Minibinder mutants against an Actinomycetes winged helix-turn-helix regulator

The target was a winged helix-turn-helix transcriptional regulator from Actinomycetes.

Target sequence: MPPADAQHPADSLPPNPDPHSAVSAAHSAPGSAASCSPTCTPLSDAACGSPISREAIGAEEAAALAHTLKAIADPTRLRLISMVAAHTDSEACVCDLTRPLGLSQGTVSHHLKVLVDARIFARTKRGTWAYYRLVPGALAAVAGLVVTV

Starting binder: SQKELVEKLKEIMKEYDEILKEPKGKKRQQQMDSVLWDIMEILDELMENEEKPSEELEELIREMFDKLKKYDFEEEMKKMLKSYERNFEKFLQ

Backbone model:
């Protein structure tokens, strides 16, 4: 159970940046800020309910955020994120990640796939070796979305 | 383009054959895991674009699955391979 308590009407951070090649899922974070301006005041003629102080998260946005949060919510994946962030340029070879965890190569590869699919990591290949890099701004974007949900 | 994907798959198949020449060990295992990753990325792109593969591309993908299933991957990687093969067959229908 996430310890969620969304008691904040804070300004939203920018949408999650597209890390690399846009994959087909087209789950861009909603809203350049211009389309969802918080300058909307509560409608005075909305007699049935409490005034709106900001826009609520939509269904697609909630699903995308949940997908990303599920990718992060794992002790091994948090360790991988920390390890990669600690390497020079926030990038590490798969071989450097497997040894310290004491897990099989297949298990680590699975966790890395989850993080890449969620756009927390980016994978590149140099020769026959895979390298994993923390996508700049990805964690900050997730944190921003959580704060404003 | 699908022509580019066909060329990519042919290169990956050559890489598979070269990696099999390596001695057994962690290095070969990591390289072969990378081959499977390359295939998964191609399939992810193909299925996300919802573009039906040409007969040539489909045949190469099936051949690559046949090759990968013969390799002794760790169980977690085998599960991923099986999952992708099922998803690809569903995508074709």
């Amino acid at each position: 159970m996430p310890p969620a308590d969304a008691q904040h009407p804070a300004d939203s951070l920018p949408p999650n940046p597209d890390p690399h090649s846009a994959v087909s899922a087209a789950h861009s974070a909603p809203g350049s800020a211009a389309s969802c301006s918080p300058t909307c005041t509560p409608l005075s003629d909305a007699a049935c309910g409490s005034p709106i102080s900001r826009e609520a998260i939509g269904a697609e946005e909630a699903a995308a955020l949940a997908h990303t949060l599920k990718a992060i919510a794992d002790p091994t994946r948090l360790r991988l994120i920390s390890m990669v962030a600690a390497h020079t340029d926030s990038e590490a070879c798969v071989c450097d990640l497997t040894r310290p965890l004491g897990l099989s190569q297949g298990t680590v590869s699975h966790h890395l796939k989850v993080l890449v699919d969620a756009r927390i990591f980016a994978r590149t290949k140099r020769g026959t070796w895979a390298y994993y890099r923390l996508v700049p701004g990805a964690l900050a974007a997730v944190a921003g979305l959580v704060v404003t949900v | 383009s699908q022509k580019e994907l066909v060329e990519k798959l042919k290169e990956i198949m050559k890489e598979y054959d070269e990696i099999l020449k390596e001695p057994k060990g962690k290095k070969r295992q990591q390289q072969m895991d990378s081959v499977l990753w390359d295939i998964m990325e191609i399939l992810d792109e193909l299925m996300e674009n919802e573009e039906k593969p040409s007969e040539e591309l489909e045949e190469l993908i099936r051949e690559m699955f046949d090759k990968l299933k013969k390799y002794d991957f760790e169980e977690e990687m085998k599960k991923m391979l099986k999952s992708y093969e099922r998803n690809f067959e569903k995508f074709l229908q």

All structures and effects described here come from a prediction model and were not measured, so real binding may differ.

W37L, in binder helix 2, increased predicted affinity. Trp37 had lain against the target's Leu112, Lys113, Val116, Arg123 and Tyr132, whereas leucine reached only Lys113 and Arg123. The binder's Asp33 gained a hydrogen bond to target Ser109, and its Gln30 left target Cys95. The smaller side chain may have let the helix settle more comfortably. This mutant became the template, the design on which further mutations were made.

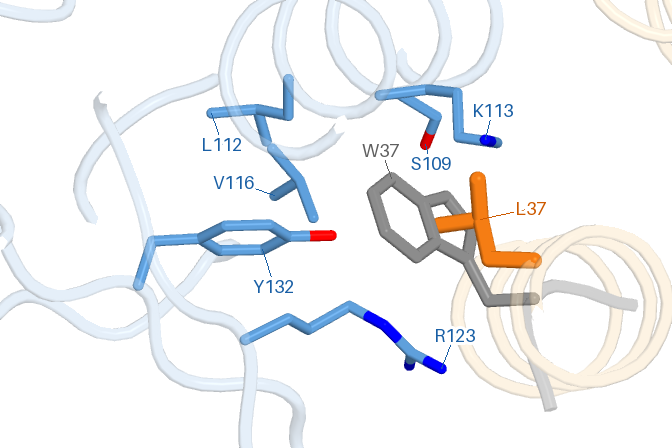
W37L near target Leu112, Lys113, Val116, Arg123 and Tyr132, with the old side chain gray, the new one orange and target residues blue. Dashes in these pictures mark polar contacts in a single prediction; the discussion ignores those that don't recur across predictions.

S34K, also in helix 2, sharply decreased predicted affinity. Ser34 had hydrogen-bonded to Arg123 on a target strand. The mutant could not be placed reliably, but a long, positive lysine would probably be crowded and repelled beside target Arg123 and Lys125.

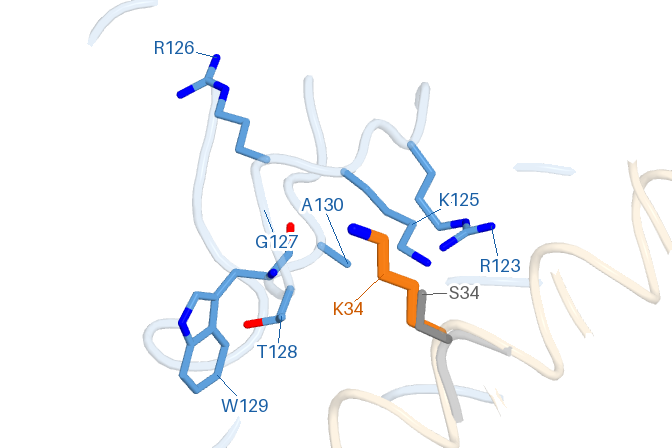
S34K overlaid on the template's pose, near target Arg123, Lys125 and Thr128.

E41W with M80R left predicted affinity about the same. In helix 2, Glu41 gave up its salt bridge to target Arg123, while the tryptophan lay against target Lys113, Val116 and Arg123 and hydrogen-bonded to Asp117. In helix 4, Met80 had touched target His110 and Lys113, and arginine kept only His110, adding a hydrogen bond to it. Gains and losses may have cancelled, and neither mutation was kept.

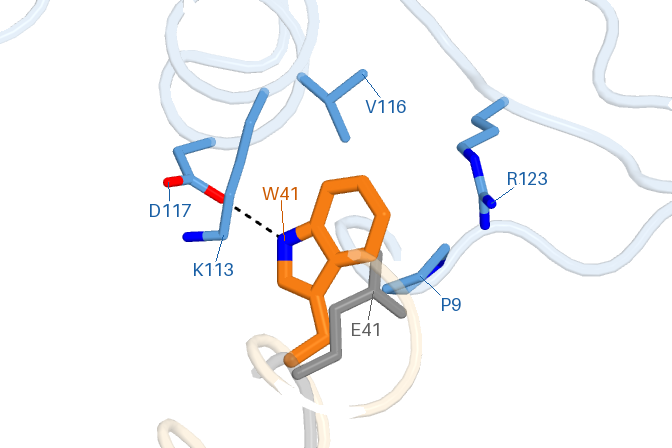
E41W near target Lys113, Val116, Asp117 and Arg123, with the old binder overlaid on the new pose.

Combining D38E and E76Q decreased predicted affinity greatly. In helix 2, Asp38 had formed salt bridges with target Arg123 and Lys125, and in helix 4, Glu76 had rested on target Gly106 and Thr107. One mutation lengthened an acid and the other removed a charge. With no dependable pose, their effects could not be separated, and both were dropped.

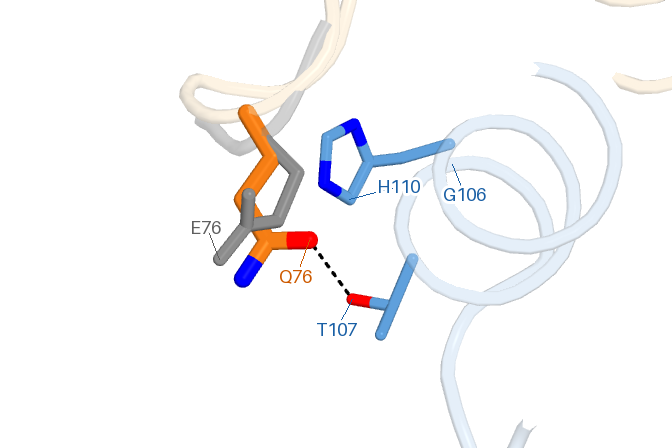
E76Q near target Gly106, Thr107 and His110.

K26A together with D38E decreased predicted affinity, and the template stayed. The binding pose was again uncertain. Lys26, in helix 2, had only grazed target Gln105, so suspicion fell on D38E, whose extra methylene could misalign the salt bridges. However, D38E was never tested alone.

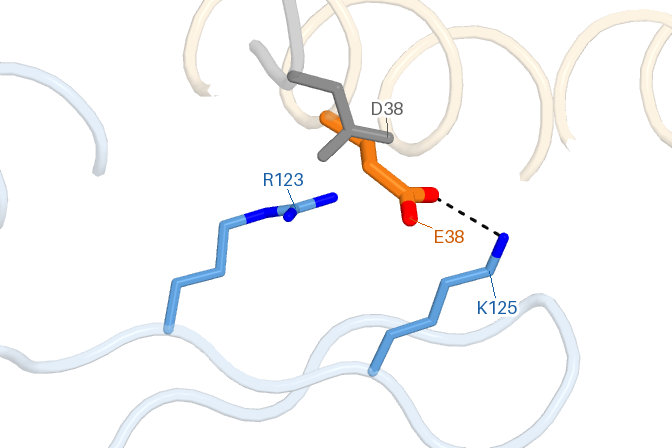
D38E near target Arg123 and Lys125.

With M80V, predicted affinity decreased. Met80 had stretched across to His110 and Lys113 on a target helix. The model gave no trustworthy placement, but valine is short, branched and less suited to a helix, and it may have lacked the reach that methionine and arginine share.

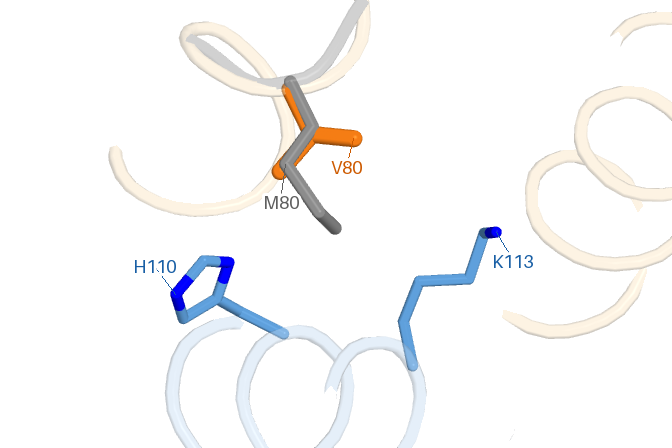
M80V overlaid on the template's pose, near target His110 and Lys113.

The E74A and E76Y mutant showed a large decrease in predicted affinity. Glu74, in a binder loop, had hydrogen-bonded to target Ser104 and the backbone of Gly106, which an alanine side chain cannot do. Tyrosine also added bulk where Glu76 had met target Gly106 and Thr107. Either could have been responsible, as no clear pose emerged.

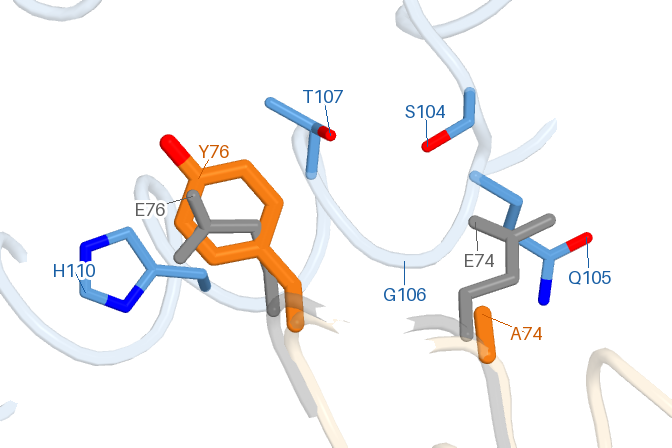
E74A and E76Y near target Ser104, Gly106 and Thr107.

M77R, in helix 4, decreased predicted affinity steeply. Met77 had fitted against target Gly106 and Ser109. The mutant's position was unresolved, but these small residues let a helix approach closely, and such a spot probably accommodates a neutral chain better than a charged group that needs water around it.

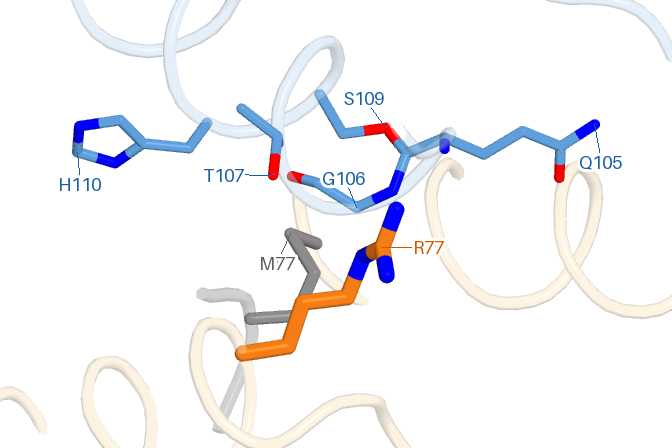
M77R overlaid on the template's pose, near target Gly106 and Ser109.

For S34Y, predicted affinity decreased and no reliable pose was found. Tyrosine retains a hydroxyl but holds it much farther out than the serine that bonded to target Arg123. Since neutral tyrosine and positive lysine both did poorly, limited room was the simplest shared explanation.

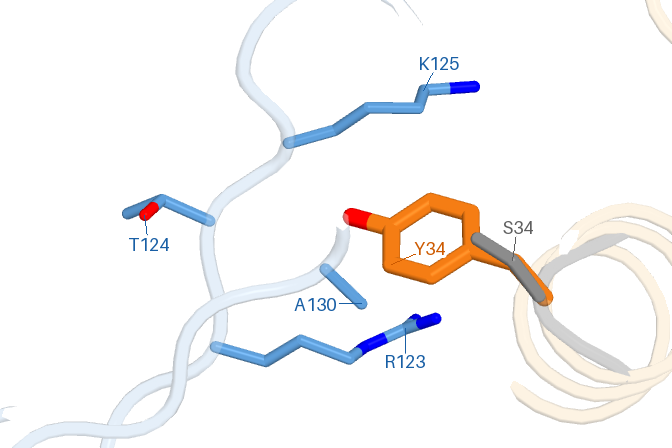
S34Y near target Arg123, Lys125 and Ala130.

D33N, in helix 2, increased predicted affinity and gave a new template. Asp33 had hydrogen-bonded to target Ser109, while asparagine only brushed target Gln105, Gly106 and Ser109. The binder's Lys26 gained a backbone hydrogen bond with target Gln105, but its Glu74 lost the bond to target Ser104. These contacts did not readily explain the gain, although a neutral amide may be cheaper to bury than a carboxylate.

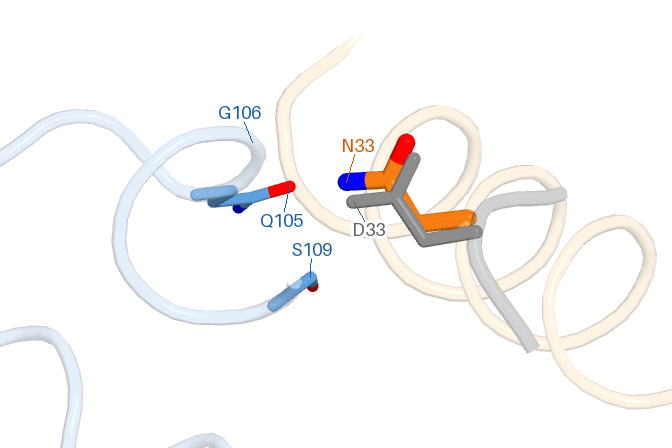
D33N near target Gln105, Gly106 and Ser109.

Pairing Q30S with L37E made little difference to predicted affinity. In helix 2, serine kept Gln30's backbone hydrogen bond with target Gln105 and its contact with Trp129, but no longer nestled against Val94 or Gln105. Glu37 lost leucine's contact with target Lys113, yet formed a salt bridge with Arg123 and hydrogen bonds to Ser109 and Tyr132. The new polar bonds may have offset the lost packing, and the template was unchanged.

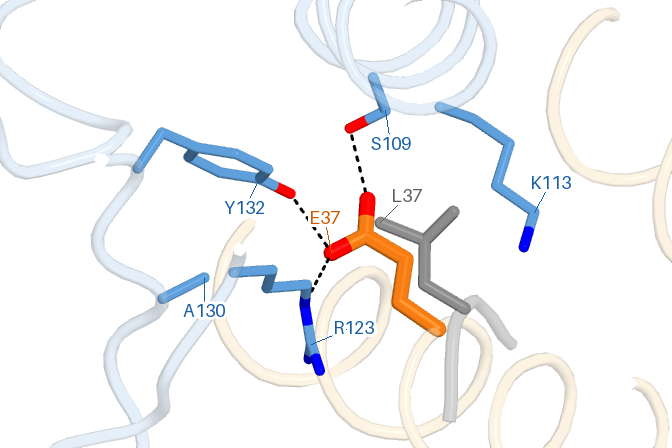
L37E near target Ser109, Lys113, Arg123 and Tyr132.

D44A, in helix 2, caused a large decrease in predicted affinity, leaving the pose in doubt. Asp44 had made a salt bridge with target Lys113 while sitting close to the like charge of target Asp117. Alanine removes both interactions, so the attraction apparently mattered more than the repulsion.

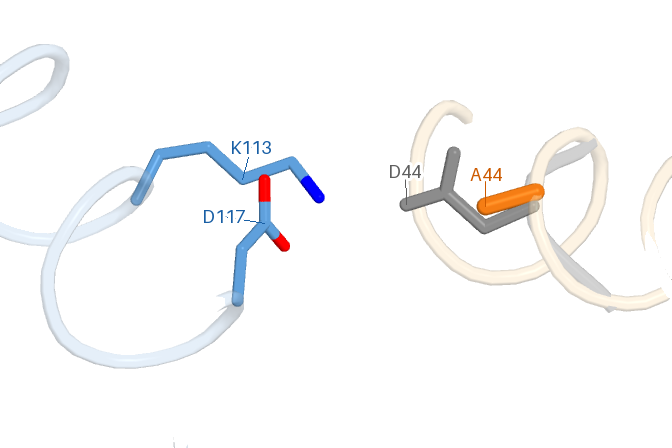
D44A overlaid on the template's pose, near target Lys113 and Asp117.

E15Q with Q30M increased predicted affinity, and both were carried forward. In helix 1, Gln15 replaced Glu15's salt bridge to target Lys125 with a hydrogen bond and touched target Thr128. Met30 kept the contacts with target Gln105 and Trp129 and exchanged Val94 for Cys95 and Thr98, a partly nonpolar patch that plausibly suits methionine. The binder's Ile19, Gln31 and Tyr84 also settled against target Thr128, Trp129 and Lys113, respectively. The gain could not be assigned to either mutation alone.

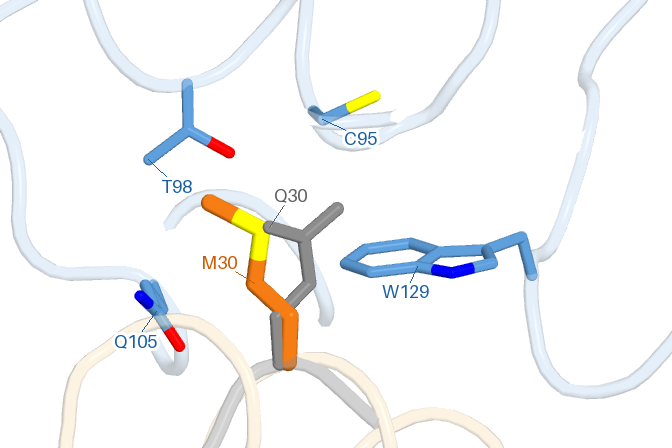
Q30M near target Cys95, Thr98, Gln105 and Trp129, with the old binder overlaid on the new pose.

When K26R and Q31R were made together in helix 2, predicted affinity decreased sharply. Lys26 had made a backbone hydrogen bond with target Gln105, and Gln31 had hydrogen-bonded to target Thr128 while lying against it and Trp129. A larger, charged residue at binder position 31 may have disturbed that fit, but the pose was too uncertain to tell.

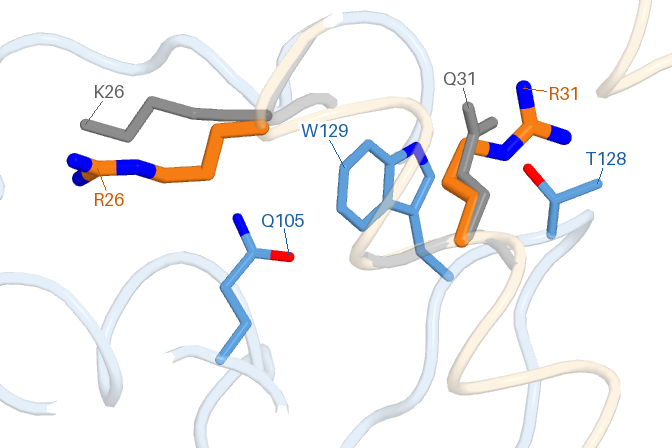
K26R and Q31R overlaid on the template's pose, near target Gln105, Thr128 and Trp129.

K26D plus E74D increased predicted affinity, and this mutant took over as the template. Asp26 kept the backbone hydrogen bond with target Gln105, and Asp74 kept the bond to the backbone of target Gly106. The binder's Met80 drew away from target Lys113. The contacts offered no explanation, though a more negative binder might suit this basic target surface.

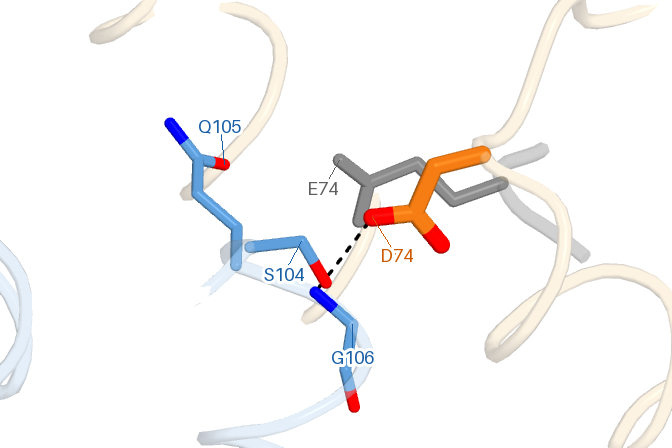
E74D near target Ser104, Gln105 and Gly106.

Q29F, in helix 2, decreased predicted affinity and was not kept. Phenylalanine leaned on target Gln105 as glutamine had, and the binder's Met80 regained target Lys113. However, the binder's Asn33 lost a hydrogen bond that it had by then formed with target Gln105, suggesting that the ring disturbed this polar spot.

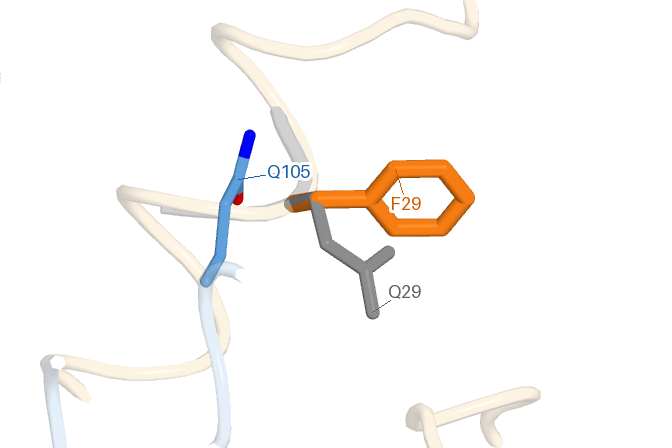
Q29F near target Gln105, with the old binder overlaid on the new pose.

Y84H, in helix 4, had no appreciable effect on predicted affinity. Tyr84 had lain against target Lys113 and hydrogen-bonded to it, whereas the shorter histidine hardly reached it. The binder's Met80 moved back against that lysine, perhaps compensating. The template kept its tyrosine.

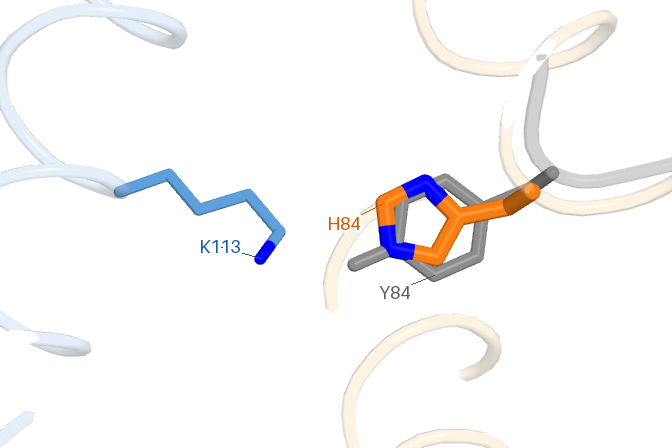
Y84H near target Lys113.

The best design overall carried E15Q, K26D, Q30M, D33N, W37L and E74D. Its predicted affinity was greatly increased over that of the starting binder, and its interface was modelled with confidence.

Final binder: SQKELVEKLKEIMKQYDEILKEPKGDKRQMQMNSVLLDIMEILDELMENEEKPSEELEELIREMFDKLKKYDFDEEMKKMLKSYERNFEKFLQ

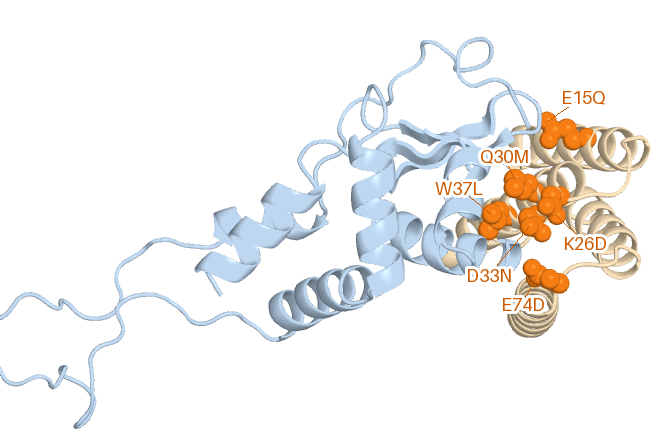
The final complex, with the target pale blue, the binder pale orange and side chains that differ from the start as orange spheres.

The predictions favored a binder whose helix 2 met the target's basic residues with acids: Asp44 against target Lys113, and Asp38 against target Arg123 and Lys125. The Asp44 result was the clearer, because Asp38 was changed only in double mutants. On the same helix, the binder did best with a small serine at 34, neutral asparagine at 33, and leucine in place of tryptophan at 37. Binder Met30 covered target Cys95, Thr98 and Trp129, while binder Gln15 and Gln31 met the target's Thr128 loop. Around target Gly106, the favored design placed a hydrogen-bonding acid at 74, Glu76 and neutral Met77, followed by a long side chain at 80 to reach target His110. Binder position 84 tolerated histidine, and substitutions at 41 and 37 were tolerated within double mutants.

The predictions argued against large residues at binder position 34, arginine at 77, valine at 80, phenylalanine at 29 and loss of the acid at 44. Double mutants that lengthened Asp38, replaced Glu76 or put arginine at 31 were also disfavored, although those mutations were never isolated.